Substitutions in a nanobody designed against a STAS/SEC14 domain protein

The target is a STAS/SEC14 domain-containing protein from Maricaulis, possibly just one domain of it, and the binder is a nanobody. All structures and outcomes here come from computation, and none from experiment.

Target sequence: MNFSIDFEAENGLCVYRISGKLAPDELLSVFAMARIQPGWSDDYDFLTILDHVSLSDIRADSVTRMMDTMRENDDARPSHKRRAAIVCNDPFSKATLTYWELASRNRLTTEERVFQHETQARAWLAAARTMSNAAN

Starting design: QVQLVESGGGLVQSGDSLRLSCTASGRTYSIFVMGWYRQAPGKRRELVADITNIGLTVYADSVKGRFTISRDNTKDTVYLQMNSLKPEDTAVYYCNAFRFFNSPDYWGKGTQVTVSS

The two are predicted to dock like this:
């Protein structure tokens, strides 16, 4: 697995770029590592870009366990409802990512959505953040 | 819910080495990040090194090349090998851990490292 973590303070985003074969614990470790990077803010939304990935080790029971881990640690409260966009256009990943999106609706406080293209994901994140700021 | 116990601090001479250890106990499952911070008198607490459960590391620039962090997940233990110690490394060293980006930090009580010239 290869990855990068970048912060876009002007957009309020933590951006993950991930490639290769993904394992559940490796993926959760990358997400935990973002907090120790310089420039982290508890108020960032997430953009995860999956490029040339294999999700074959991430099965439905793995998704449930990952979300239970994420939910058990959900003590931080950003100033708005946190959103996470996942970008992947790989057809072999579709079933797993569809299940991820559905499973998150009743397990996580973060709203999870999957997009085929980065521009769609960024538009969704920008629109959601503008509505959240206006409601404050 | 998680307790962190440091050991290995002490008084040493400039140029010496020390190895710090920190063991987590209690509800230790799924601790993704462990690490070390330090606080010198009159200064703010600063990062020394962090390590994830899969071995990804971050070091402060001031210690890079001299210090090495490592982790034994079977013992829930993190180590800091400190080589080529300098008087400016004198501080209380705190073990830190957290499960996930949205979880609270756990802190040890700290161990004193004193480097004399």

Numbering runs sequentially along each chain and follows no antibody scheme. The starting design sits across the target helix running from D25 to I36. The binder's CDR1 lies over the middle of this helix, while CDR2 covers target E26, S29, M33 and I36. CDR3 reaches along the helix's flank toward target W40, F46 and the stretch from M70 to A76. Each step makes a substitution in the current lead, which at first is the starting design.

Step 1. Problem: Binder Y29, in CDR1, hydrogen-bonds to target E72. Claim: the Y29F variant is a better predicted binder than the current lead. Agree or disagree? Solution: Disagree; it is predicted to bind far worse and is dropped. The variant cannot be placed reliably on the target. Phenylalanine lacks the hydroxyl that reaches E72, which may matter in this design, though that bond alone is a thin explanation for so large a fall.

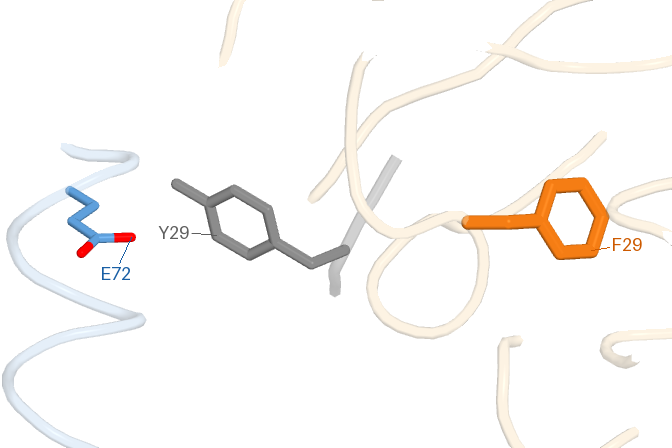
Y29F laid onto the earlier pose near target E72, with the old side chain gray, the new one orange and target residues blue. The close-ups each come from a single predicted structure, whose polar contacts are dashed; the discussion ignores those that don't recur across predictions.

Step 2. Problem: Binder S103, in CDR3, rests against target N73 and makes backbone hydrogen bonds to N73 and R35. Characterise the predicted binding outcome of S103E. Solution: Greatly impaired binding, so serine stays. No dependable binding arrangement emerges. A longer, negative side chain may crowd this closely bonded turn or be repelled by target E72 and D75.

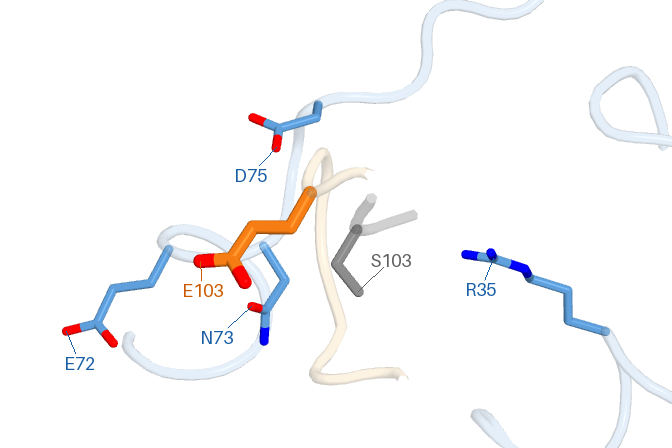
S103E laid onto the earlier pose, with target R35, E72, N73 and D75.

Step 3. Problem: Binder F101, in CDR3, packs against target R35, W40 and F46, and its backbone bonds to R35. Label F101W as a predicted gain, loss or neutral change in binding. Solution: Gain, and the variant becomes the current lead. Tryptophan keeps those contacts and adds target F31 and R82, although binder F100 loses its backbone bond to R35. A better fit to this largely aromatic pocket may help here, without implying that the pocket demands a large ring.

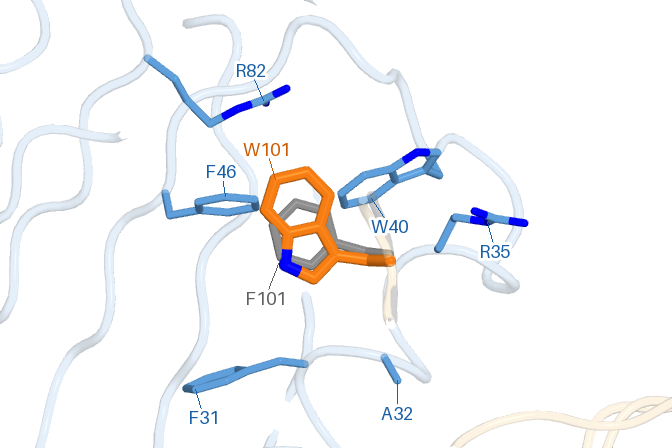
F101W with target F31, A32, R35, W40, F46 and R82.

Step 4. Problem: In the new lead, binder Y29 has no persistent contact with the target. What is Y29S predicted to do to binding? Solution: It weakens binding and is set aside. Serine makes no lasting contact either, so the contacts do not explain the loss. An indirect effect on the shape of CDR1 is possible.

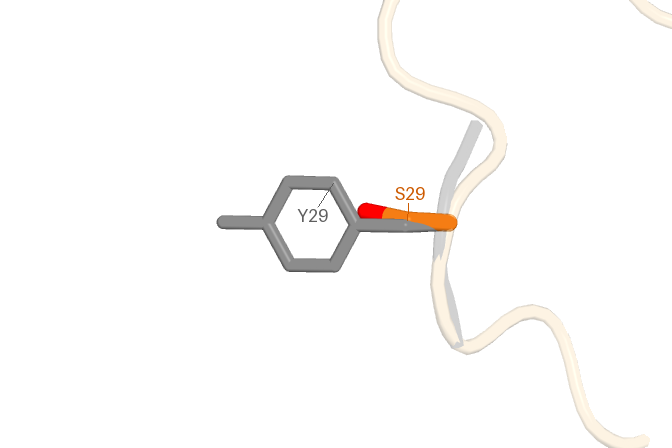
Y29S, with no target residue near enough to be drawn.

Step 5. Problem: Binder F100, in CDR3, lies against target L28, F31, A32 and M70. Claim: the F100S variant is a better predicted binder than the current lead. Agree or disagree? Solution: Disagree; predicted binding is far worse, and phenylalanine stays. The model settles on no trustworthy complex. The ring fills a hydrophobic patch between target helices, which a small, polar serine probably leaves uncovered.

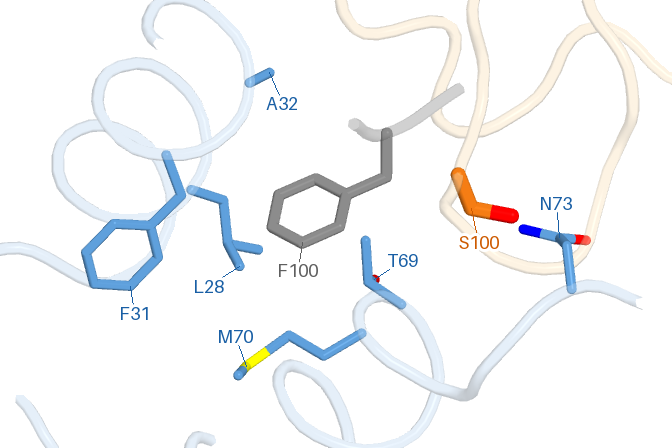
F100S laid onto the earlier pose, with target L28, F31, A32, T69, M70 and N73.

Step 6. Problem: Binder F98, in CDR3, packs against target R35 and I36. Characterise the predicted binding outcome of F98I. Solution: Severely impaired binding, and the lead is unchanged. The variant's position on the target becomes uncertain. Isoleucine is also hydrophobic, so shape is the likely issue: a short, branched side chain cannot lie along R35 and I36 as a flat ring can.

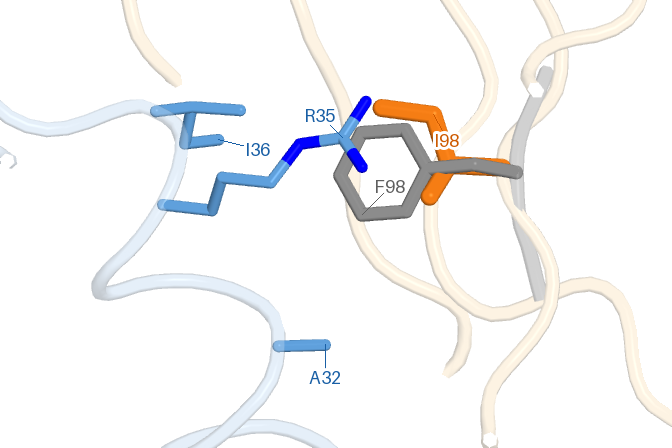
F98I laid onto the earlier pose, with target A32, R35 and I36.

Step 7. Problem: Binder D50, in CDR2, presses against target I36. Label D50G as a predicted gain, loss or neutral change in binding. Solution: A large gain, and D50G joins F101W in the current lead. Glycine only grazes I36, but binder F98 now reaches target A32 and binder F100 regains its backbone bond to R35. Burying a carboxylate against a hydrocarbon side chain costs it hydration, so removing it probably lifts a penalty and lets the helix settle in.

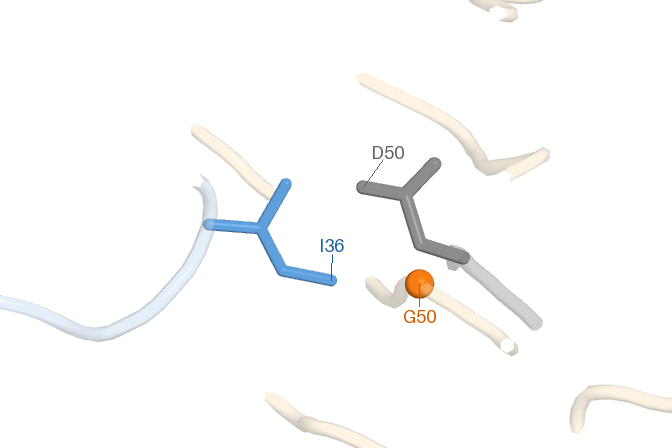
D50G beside target I36.

Step 8. Problem: Binder W101 contacts target F31, R35, W40, F46 and R82, with a backbone bond to R35. What is W101I predicted to do to binding? Solution: Nothing notable; binding holds steady and tryptophan stays. Isoleucine keeps R35, W40, F46 and the backbone bond but gives up F31 and R82. Elsewhere, binder N102 trades its bond to target M70 for one to R82, and binder I54 gains target D25. Binder T52 loses its bond to target S29, and binder F98 leaves target A32. A smaller hydrophobic residue apparently suffices in this lead.

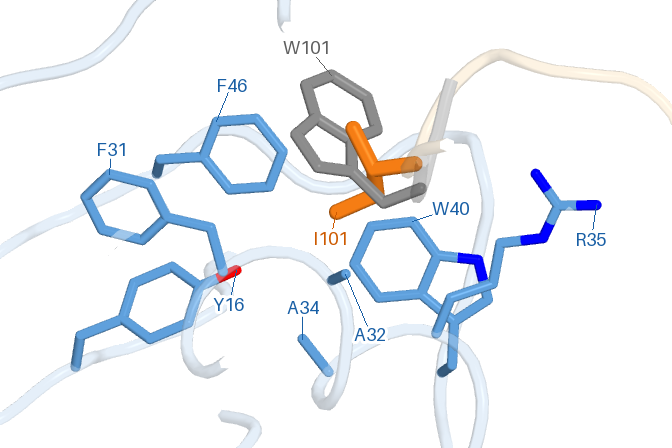
W101I with target residues including F31, R35, W40 and F46.

Step 9. Problem: Binder Y29 now just brushes target E72. Claim: the Y29S variant of this lead is a better predicted binder than the lead itself. Agree or disagree? Solution: Disagree; it is about equal and is not kept. Serine again holds no regular contact. The same substitution hurt before D50G, so the effect of this position seems to depend on the rest of the design.

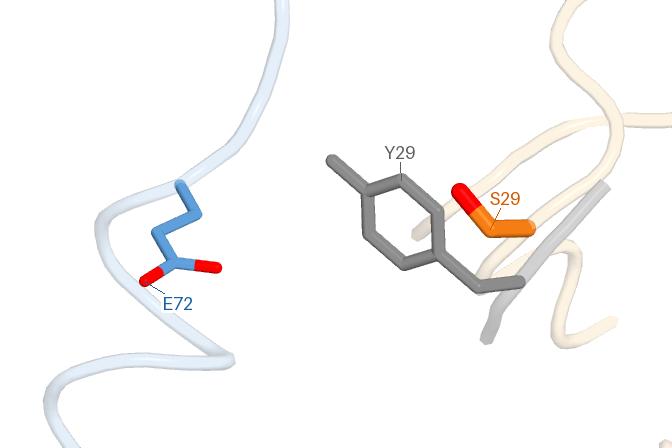
Y29S near target E72.

Step 10. Problem: Binder R99, in CDR3, lies against target N73. Characterise the predicted binding outcome of R99D. Solution: Heavily impaired binding, so arginine stays. No reliable placement is found. N73 sits among the acidic target residues E72, D74 and D75, so replacing a long, positive side chain with a short, negative one plausibly turns attraction into repulsion.

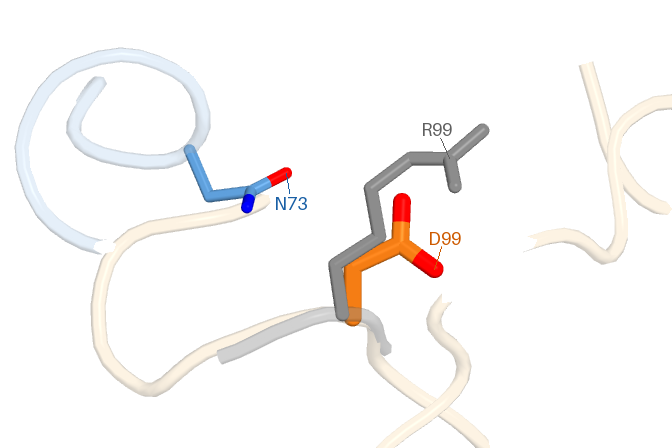
R99D beside target N73.

Step 11. Problem: Binder R99, against target N73, is next replaced by tyrosine. Label R99Y as a predicted gain, loss or neutral change in binding. Solution: Loss, though milder than with aspartate, and the variant is dropped. Tyrosine still packs against N73, so that contact is not enough. The order of arginine, then tyrosine, then aspartate is consistent with a preference for positive charge near this acidic loop.

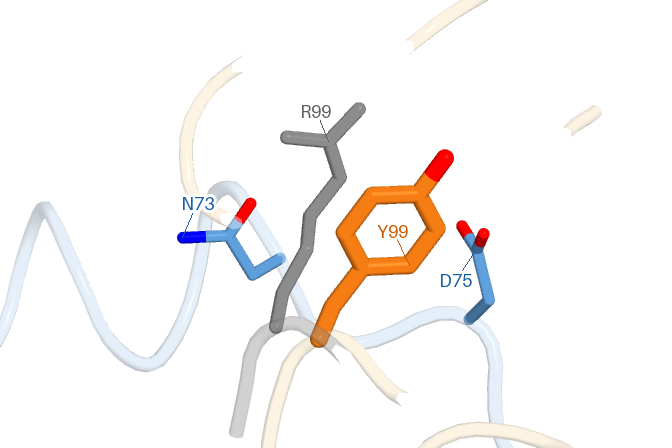
R99Y with target N73 and D75.

Step 12. Problem: Binder V58, in CDR2, touches target M33 and I36. What is V58I predicted to do to binding? Solution: Little; binding stays about level and valine remains. Isoleucine keeps both contacts and extends to target Q37. Valine probably covers the useful hydrophobic surface already, leaving little to gain at its polar edge.

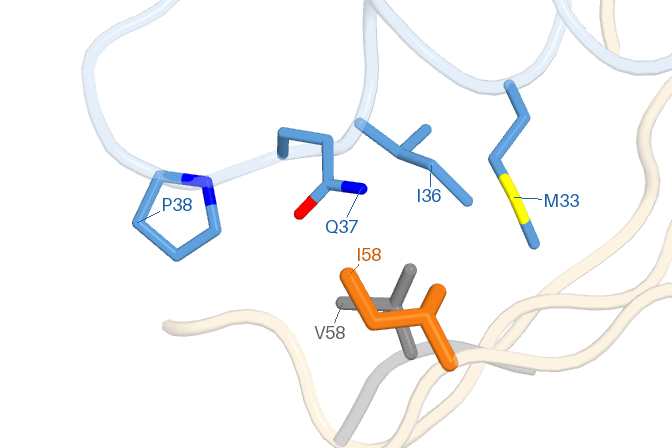
V58I with target M33, I36, Q37 and P38.

Step 13. Problem: Binder D105, in CDR3, forms a salt bridge with target R35. Claim: the D105N variant is a better predicted binder than the current lead. Agree or disagree? Solution: Disagree; it is about equal, and aspartate is retained. Asparagine hydrogen-bonds to R35 instead, suggesting that a neutral polar partner serves about as well as a charged one.

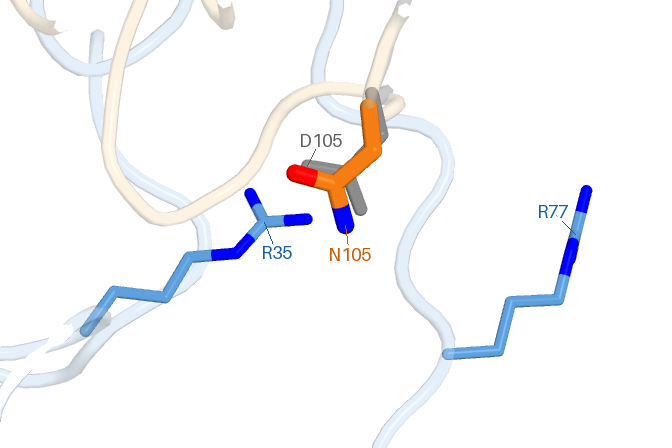
D105N with target R35 and R77.

Step 14. Problem: Binder F32, in CDR1, spreads over target L28, S29, A32 and T69. Characterise the predicted binding outcome of F32I. Solution: Improved binding, and F32I enters the current lead. Isoleucine touches only target A32, while binder R99 gains a hydrogen bond to the backbone of target T69. Binder V33 loses target I36, binder N102 loses target N73, and binder F100 loses its backbone bond to R35. Removing the ring may make room for R99, but these mixed changes do not fully explain the gain.

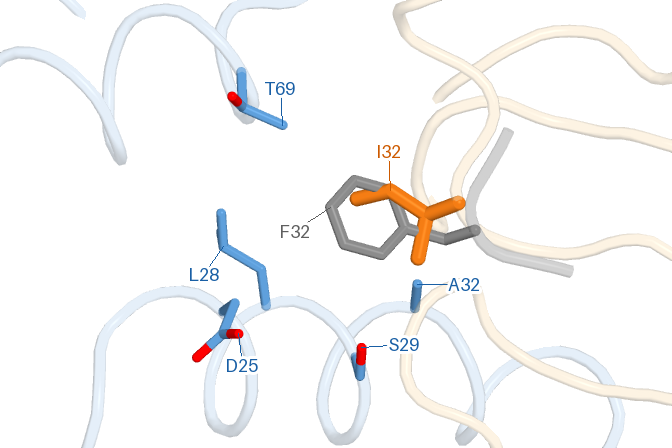
F32I with target D25, L28, S29, A32 and T69.

Step 15. Problem: Binder W101 still meets target F31, R35, W40, F46 and R82. Label W101L as a predicted gain, loss or neutral change in binding. Solution: Neutral, so tryptophan stays. Leucine packs against target F31, A32, W40 and F46 and keeps the backbone bond to R35. Binder I32, V33 and F100 gain contacts with target L28, I36 and R35 respectively, while binder N102 loses its bond to target M70. As with isoleucine, hydrophobic filling seems to matter more than aromaticity.

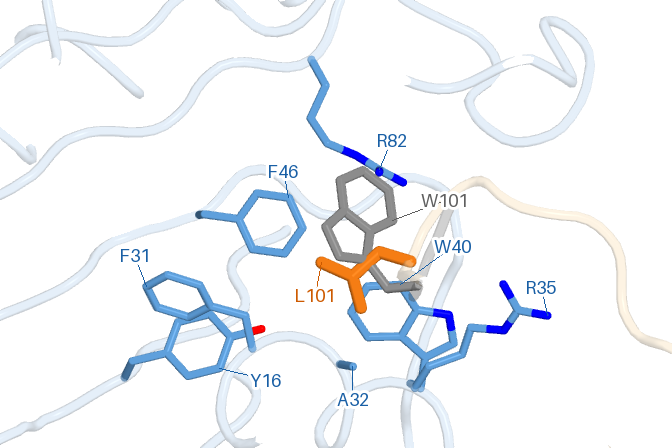
W101L with target residues including F31, A32, R35, W40, F46 and R82.

Step 16. Problem: Binder N102, in CDR3, hydrogen-bonds to the backbone of target M70 and rests against target E72. What is N102D predicted to do to binding? Solution: Nothing notable, and asparagine stays. Aspartate loses the M70 bond and forms a salt bridge with target R82, but sits close to the like charge of E72. Binder I32 gains target L28 and T69, binder V33 gains target I36, and binder W101 loses its packing against R35 and R82. These gains and costs probably cancel.

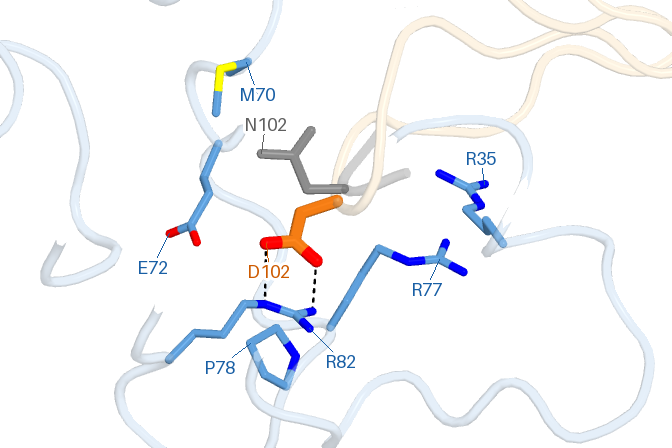
N102D with target residues including M70, E72 and R82.

The best design overall carries F32I, D50G and F101W. It is predicted to bind far better than the starting design, and its modelled interface is confident.

Final design: QVQLVESGGGLVQSGDSLRLSCTASGRTYSIIVMGWYRQAPGKRRELVAGITNIGLTVYADSVKGRFTISRDNTKDTVYLQMNSLKPEDTAVYYCNAFRFWNSPDYWGKGTQVTVSS

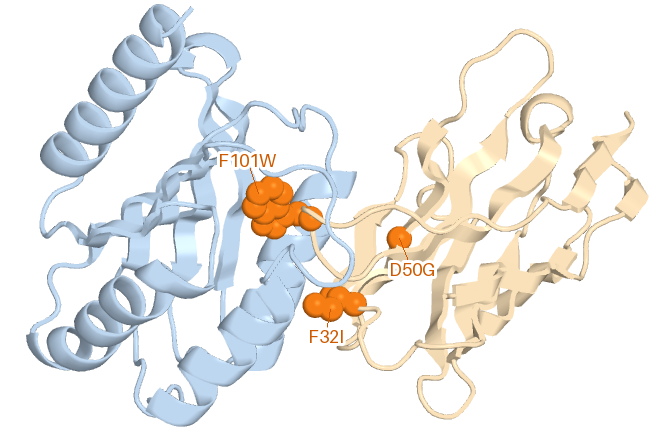
The final complex, with the target pale blue, the binder pale orange and the side chains that differ from the start as orange spheres.

For this target, the predictions favor an interface carried by CDR3. Binder F98 supplies a flat ring against target R35 and I36, and binder F100 fills the patch formed by target L28, F31, A32 and M70. Binder position 101 suits a hydrophobic side chain against target W40 and F46: tryptophan improves on phenylalanine, and isoleucine and leucine match tryptophan in later leads. Arginine is favored at binder position 99, beside the target's acidic loop.

Along the target helix, the predictions favor glycine over aspartate at binder position 50 and isoleucine over phenylalanine at 32. They accept valine or isoleucine at 58, and asparagine or aspartate at 102 and 105. They argue against an acid at 50, 99 or 103 and against replacing the rings at 98 and 100 with smaller side chains. Tyrosine is the cautious choice at binder position 29, where replacement hurts in early leads and serine is merely tolerated later.